# Substitutions in an antibody Fv designed against a Vibrio DUF732 protein

The site on this DUF732 domain-containing protein from Vibrio poses a problem of mixed chemistry. Its largely helical surface places basic and polar side chains beside hydrophobic ones, so a binder must cover nonpolar patches while replacing the water it strips from charged groups. All structures and binding effects described here are computed, not measured.

Target sequence: MKKSVTFRLIALALTLFTGTQAMALTVNPPPTTETFIQQARCGGYAAFLAKEANIPQYQDRMFKHIEQAAMTTLALNPDLTEGEAVVTAASEAARQLGWEQANAFHSGNMQTHQKMIMSQYIEQCS

Starting Fv: VH: QITLKESGPTLVKPTQTLTLTCTVSGFSLTKTLDHWIRQPPGKALEWLGVILSKGEADYNAAFMSRLTITKDNSKNQVVLTMNNMDPVDTATYYCARMDVSDFSFAYWGQGTLVTVSS VL: DIQMTQSPSSLSASVGDRVTITCKASQDISLWLAWYQQKPGKAPKLLIYDTSNRHTGVPDRFSGSGYGTDFTFTISSLQPEDIATYFCQQALIVFGTFGQGTKLEIK

Numbering is sequential along each chain, rather than by antibody convention. Each variant is built on the best design so far, called the incumbent.

1. Benchmarked against the starting design, heavy-chain D58Y + light-chain D28H ranks far lower for predicted binding. Heavy-chain Asp58, in CDR-H2, forms a salt bridge with target Arg61 and a hydrogen bond to target Tyr58, while light-chain Asp28, in CDR-L1, rests against target Gln111. The variant cannot be placed reliably, so its contacts are unknown. Loss of the salt bridge is a plausible cause, and both substitutions are dropped.

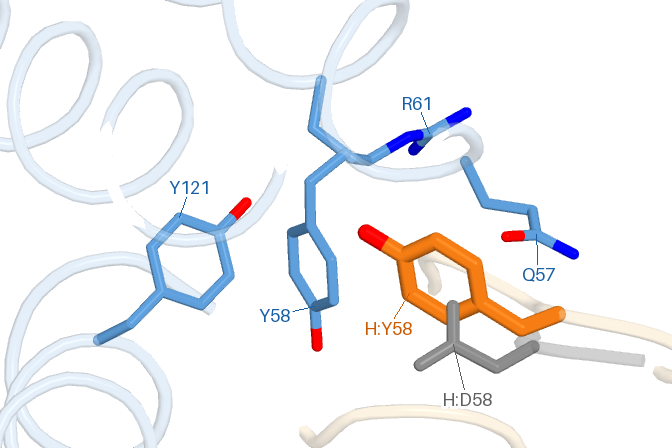
Heavy-chain D58Y, with the old side chain in gray, the new in orange, and target Gln57, Tyr58, Arg61 and Tyr121 in blue. These views use one predicted model apiece and draw its polar contacts as dashes; the text follows the consensus of the predictions, so the two can differ.

2. If heavy-chain V100L+D102Q + light-chain A91V is tested, it is expected to come out about level with the incumbent. In CDR-H3, Leu100 retains contact with target Ile122 and exchanges target Ser119 for Glu123. Heavy-chain position 102 and light-chain position 91 still hydrogen-bond to target Lys115 through their backbones, which may explain their tolerance of these side chains. The starting design stays.

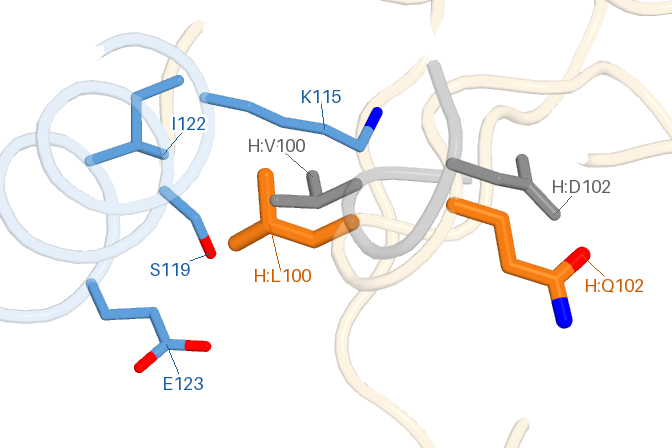
Heavy-chain V100L+D102Q beside target Lys115, Ser119, Ile122 and Glu123.

3. When heavy-chain D58F is introduced into the incumbent, predicted binding is greatly weakened. Phenylalanine can reproduce neither the salt bridge to target Arg61 nor the hydrogen bond to target Tyr58, and no dependable binding mode emerges. This single substitution, which is discarded, suggests that the position needs a negative charge, a compact side chain or both.

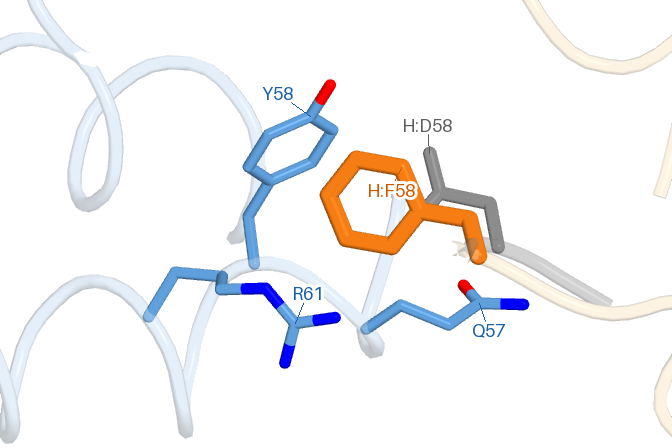
Heavy-chain D58F beside target Gln57, Tyr58 and Arg61.

4. If heavy-chain K54G + light-chain I93F is made, predicted binding goes up. Light-chain Ile93, in CDR-L3, only grazes target Ile55 and Gln114, whereas the larger phenylalanine lies against both and reaches target Ala53 and Met118. Heavy-chain Gly54 gives up the lysine's packing and backbone hydrogen bond with target Ser126. Fuller coverage of a mostly nonpolar patch could explain the gain, but so could glycine's conformational freedom in CDR-H2. This variant becomes the incumbent.

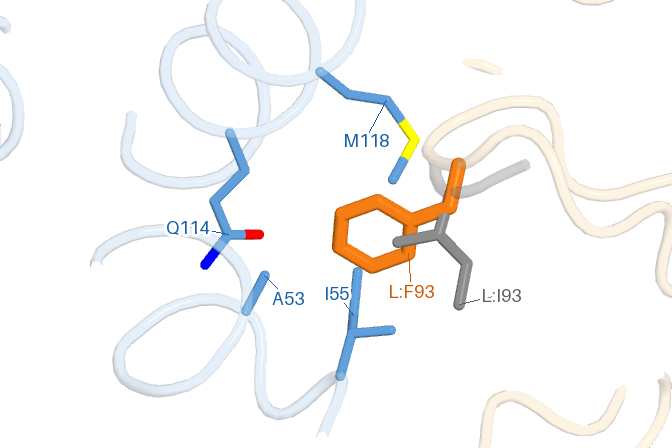
Light-chain I93F beside target Ala53, Ile55, Gln114 and Met118.

5. What heavy-chain K31Y produces is essentially unaltered predicted binding. In CDR-H1, Lys31 contacts target Ile122 and Glu123, and tyrosine keeps only the latter. Heavy-chain Glu56 meanwhile gains packing against target Tyr121, so small changes may cancel. Lysine is retained.

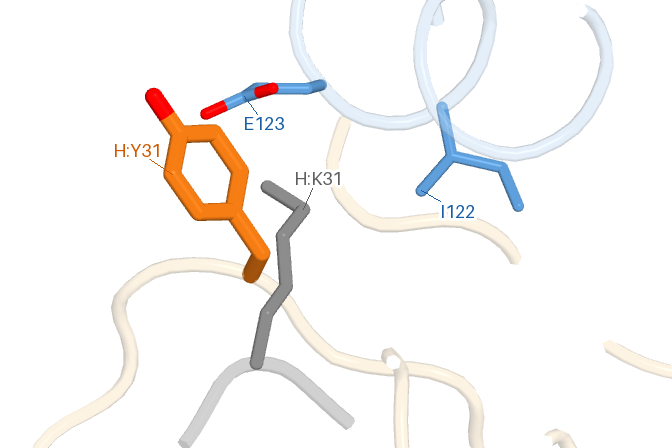
Heavy-chain K31Y beside target Ile122 and Glu123.

6. For light-chain D28H+L92S+F95L, the prediction is reduced binding. His28 adds a hydrogen bond to target Gln111, but shortening light-chain Leu92 to serine removes packing against that same glutamine. Light-chain Leu95 still meets target Ile55, while light-chain Phe93 loses target Met118. Thinner CDR-L3 packing may outweigh the new bond, and the incumbent stands.

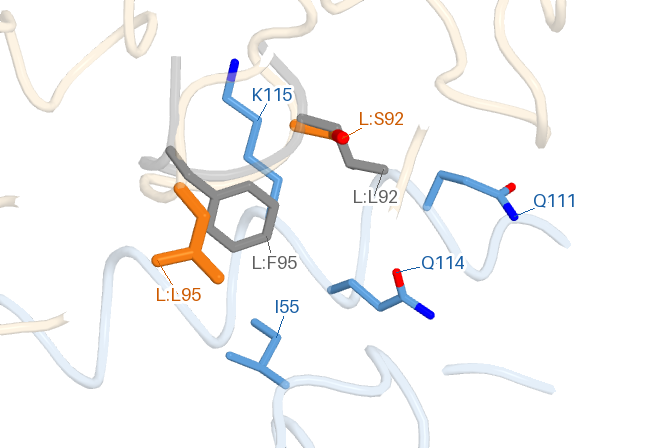
Light-chain L92S+F95L beside target Ile55, Gln111, Gln114 and Lys115.

7. Benchmarked against the incumbent, heavy-chain F103D + light-chain I29H+V94I ranks far lower for predicted binding. Heavy-chain Phe103, in CDR-H3, lies against target Lys115 and Met118, and aspartate replaces that packing with a salt bridge to the lysine. Light-chain His29 gains a hydrogen bond to target Gln111, and light-chain Ile94 keeps contact with target Met118. The new polar interactions apparently cannot repay the lost ring, although CDR-L1 may share the blame, since its Trp32 loses a hydrogen bond to target Thr112. None is kept.

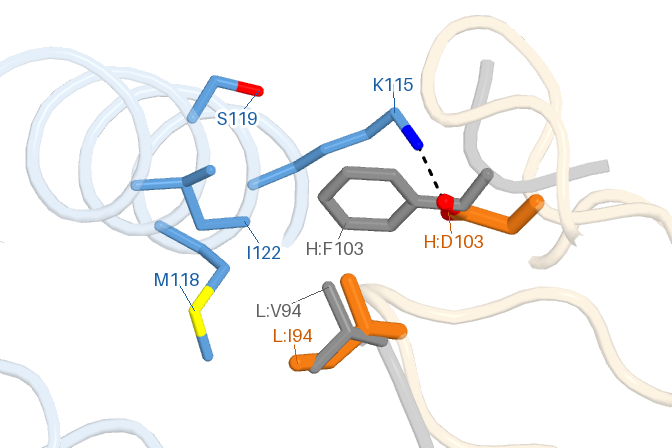
Heavy-chain F103D + light-chain V94I beside target Lys115, Met118, Ser119 and Ile122.

8. If heavy-chain S53L + light-chain F93I is tested, it is expected to finish roughly even with the incumbent. Reverting to isoleucine leaves light-chain position 93 packed against target Ile55 alone. In CDR-H2, Leu53 turns the serine's marginal contacts into packing against target Ile122 and a backbone hydrogen bond to target Ser126. A gain in one loop may offset a loss in the other. The incumbent is unchanged.

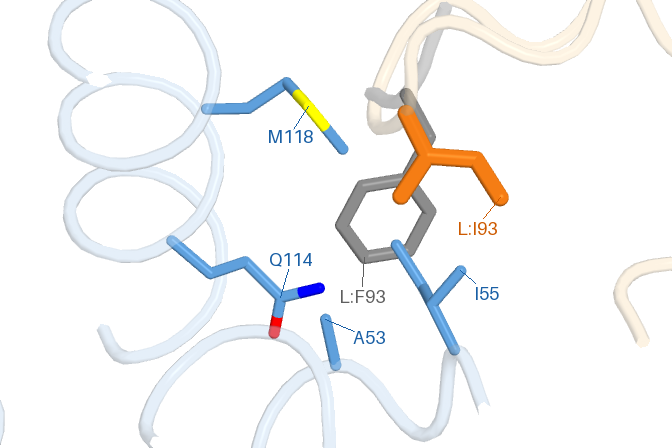
Light-chain F93I beside target Ala53, Ile55, Gln114 and Met118.

9. When heavy-chain L52I+Y59L + light-chain A91R is introduced, modelled binding is weakened. Heavy-chain position 52 shifts from target Ser126 to Ile122, and heavy-chain position 59 loses its faint contact with target Gln57. Light-chain Arg91 preserves the backbone hydrogen bond to target Lys115 but brings another positive charge close to it. Repulsion may contribute, as may reduced packing by heavy-chain Glu56 and Asp58. All three substitutions are set aside.

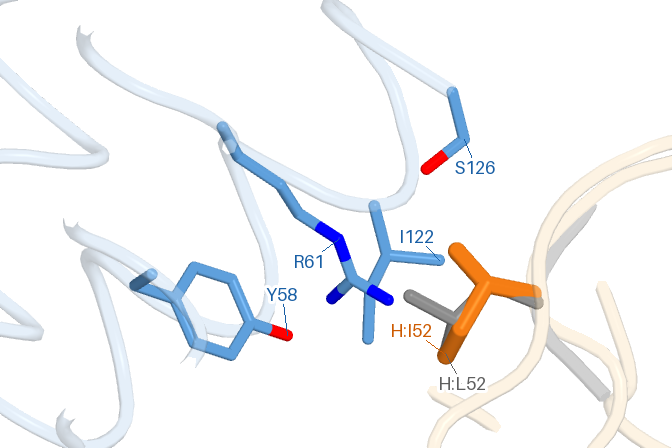
Heavy-chain L52I beside target Tyr58, Arg61, Ile122 and Ser126.

10. If heavy-chain D58Y + light-chain S30Q+V94W is made, predicted binding drops sharply. In the incumbent, light-chain Ser30 hydrogen-bonds to target Asn109 and light-chain Val94 sits against target Met118. The variant has no trustworthy placement for comparison. Losing heavy-chain Asp58 could suffice, as variant 3 suggests, so the light-chain substitutions cannot be judged separately. Nothing is carried forward.

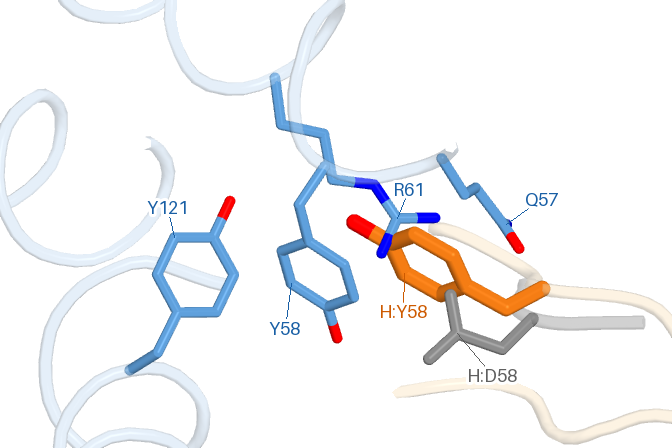
Heavy-chain D58Y, overlaid on the earlier design's pose, beside target Gln57, Tyr58, Arg61 and Tyr121.

11. What heavy-chain S53P produces is tighter predicted binding. Proline packs against target Ile122, which serine only brushes, and the neighboring heavy-chain Gly54 and Gly55 gain backbone hydrogen bonds to target Ser126. Heavy-chain Glu56 also gains contact with target Tyr121. Because proline restricts the backbone, it may hold CDR-H2 in a shape suited to the target's terminal residues. This variant becomes the incumbent.

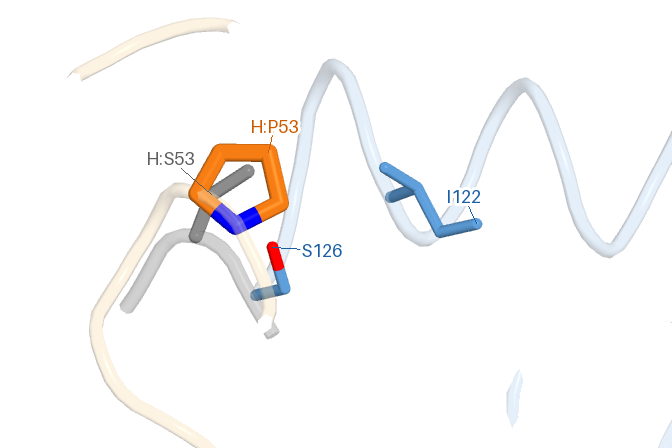
Heavy-chain S53P beside target Ile122 and Ser126.

12. For light-chain W32Y+A91S+F95L, the prediction is enhanced binding. Each new residue keeps its predecessor's contacts: Tyr32 hydrogen-bonds to target Thr112 and packs against it and target Lys115, Ser91 bonds to that lysine through its backbone, and Leu95 meets target Ile55. Light-chain Ser30 gains packing against target Gln111, but the contacts do not clearly explain the improvement. All three enter the incumbent.

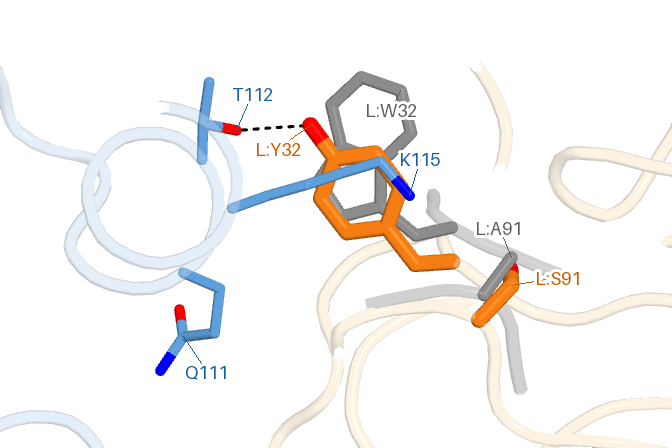
Light-chain W32Y+A91S beside target Gln111, Thr112 and Lys115.

13. Benchmarked against the incumbent, heavy-chain E56V+S101N + light-chain S91Y ranks far lower for predicted binding. Heavy-chain Glu56 forms salt bridges with target Arg61 and Lys64 and a hydrogen bond to target Tyr121, none of which a valine side chain can make. Heavy-chain Ser101 scarcely reaches target Lys115, to which light-chain Ser91 is hydrogen-bonded. The variant's orientation is uncertain, and either lost charge or added bulk could be responsible. It is discarded.

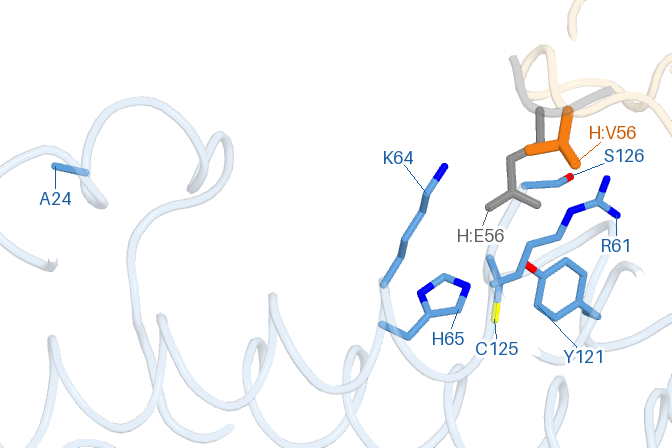
Heavy-chain E56V beside target residues including Arg61, Lys64, Tyr121 and Ser126.

14. If heavy-chain A57T+V100S+S101G is tested, it is expected to come out about level with the incumbent. Heavy-chain position 57 keeps its backbone hydrogen bond to target Arg61, while the two CDR-H3 positions remain in glancing contact with target Ser119 and Lys115. These side chains appear to contribute little, and the incumbent is retained.

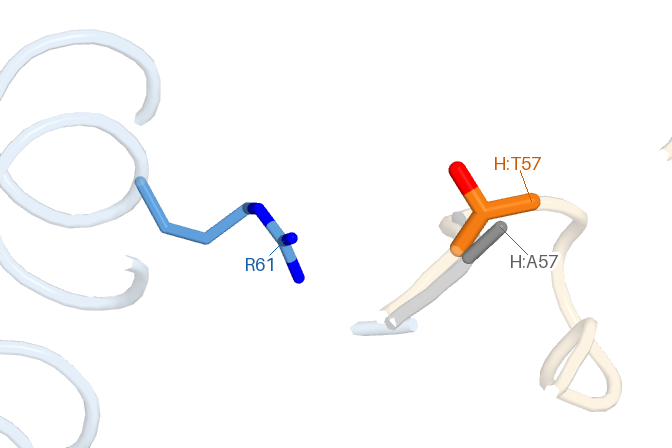
Heavy-chain A57T beside target Arg61.

15. When light-chain S91Y is introduced, predicted binding is greatly weakened. Serine's backbone hydrogen-bonds to target Lys115, whereas the tyrosine variant yields no reliable complex. Alanine, valine and even arginine preserve that bond, so the rigid ring probably does not fit. This substitution alone could account for variant 13, leaving the cost of heavy-chain E56V unresolved. Serine stays.

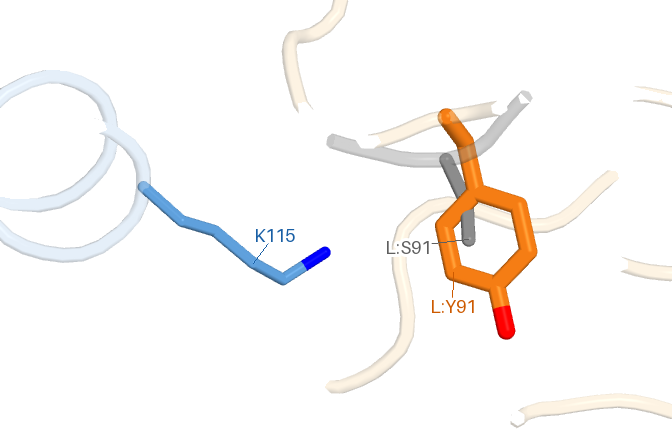
Light-chain S91Y beside target Lys115.

The best design is variant 12, which ranks far above the start for predicted binding and has a confidently modelled interface. It carries heavy-chain S53P+K54G and light-chain W32Y+A91S+I93F+F95L.

Final Fv: VH: QITLKESGPTLVKPTQTLTLTCTVSGFSLTKTLDHWIRQPPGKALEWLGVILPGGEADYNAAFMSRLTITKDNSKNQVVLTMNNMDPVDTATYYCARMDVSDFSFAYWGQGTLVTVSS VL: DIQMTQSPSSLSASVGDRVTITCKASQDISLYLAWYQQKPGKAPKLLIYDTSNRHTGVPDRFSGSGYGTDFTFTISSLQPEDIATYFCQQSLFVLGTFGQGTKLEIK

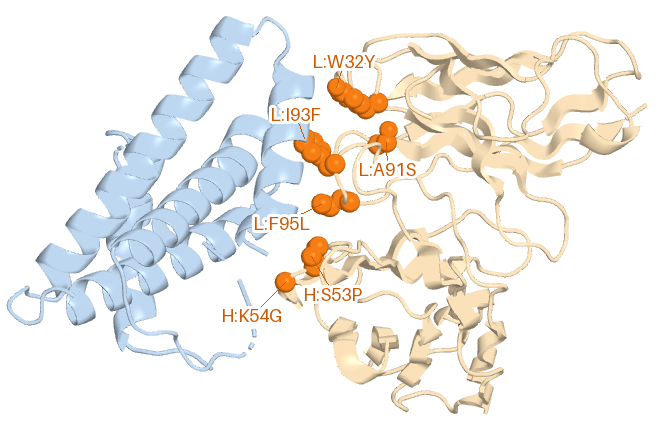
The final complex, with the target in pale blue, the binder in pale orange and side chains that differ from the start as orange spheres.

The predictions favor an acidic CDR-H2 facing target Arg61 and Lys64. The evidence is strongest for heavy-chain Asp58, while the case for heavy-chain Glu56 rests mainly on its contacts. They also favor heavy-chain Pro53 against target Ile122, the only gain traced to a single substitution, followed by glycines whose backbones engage target Ser126.

Around target Ile55, Lys115 and Met118, the favored design supplies hydrophobic packing from heavy-chain Phe103 and light-chain Leu92, Phe93, Val94 and Leu95, with light-chain Tyr32 offering both a ring and a hydrogen bond to target Thr112. These preferences come from combined substitutions and are less certain. Light-chain position 91 is best kept small. The predictions argue against aromatic replacements at heavy-chain position 58 and light-chain position 91 and, more tentatively, against placing positive charge beside target Lys115 or trading hydrophobic packing for polar contacts.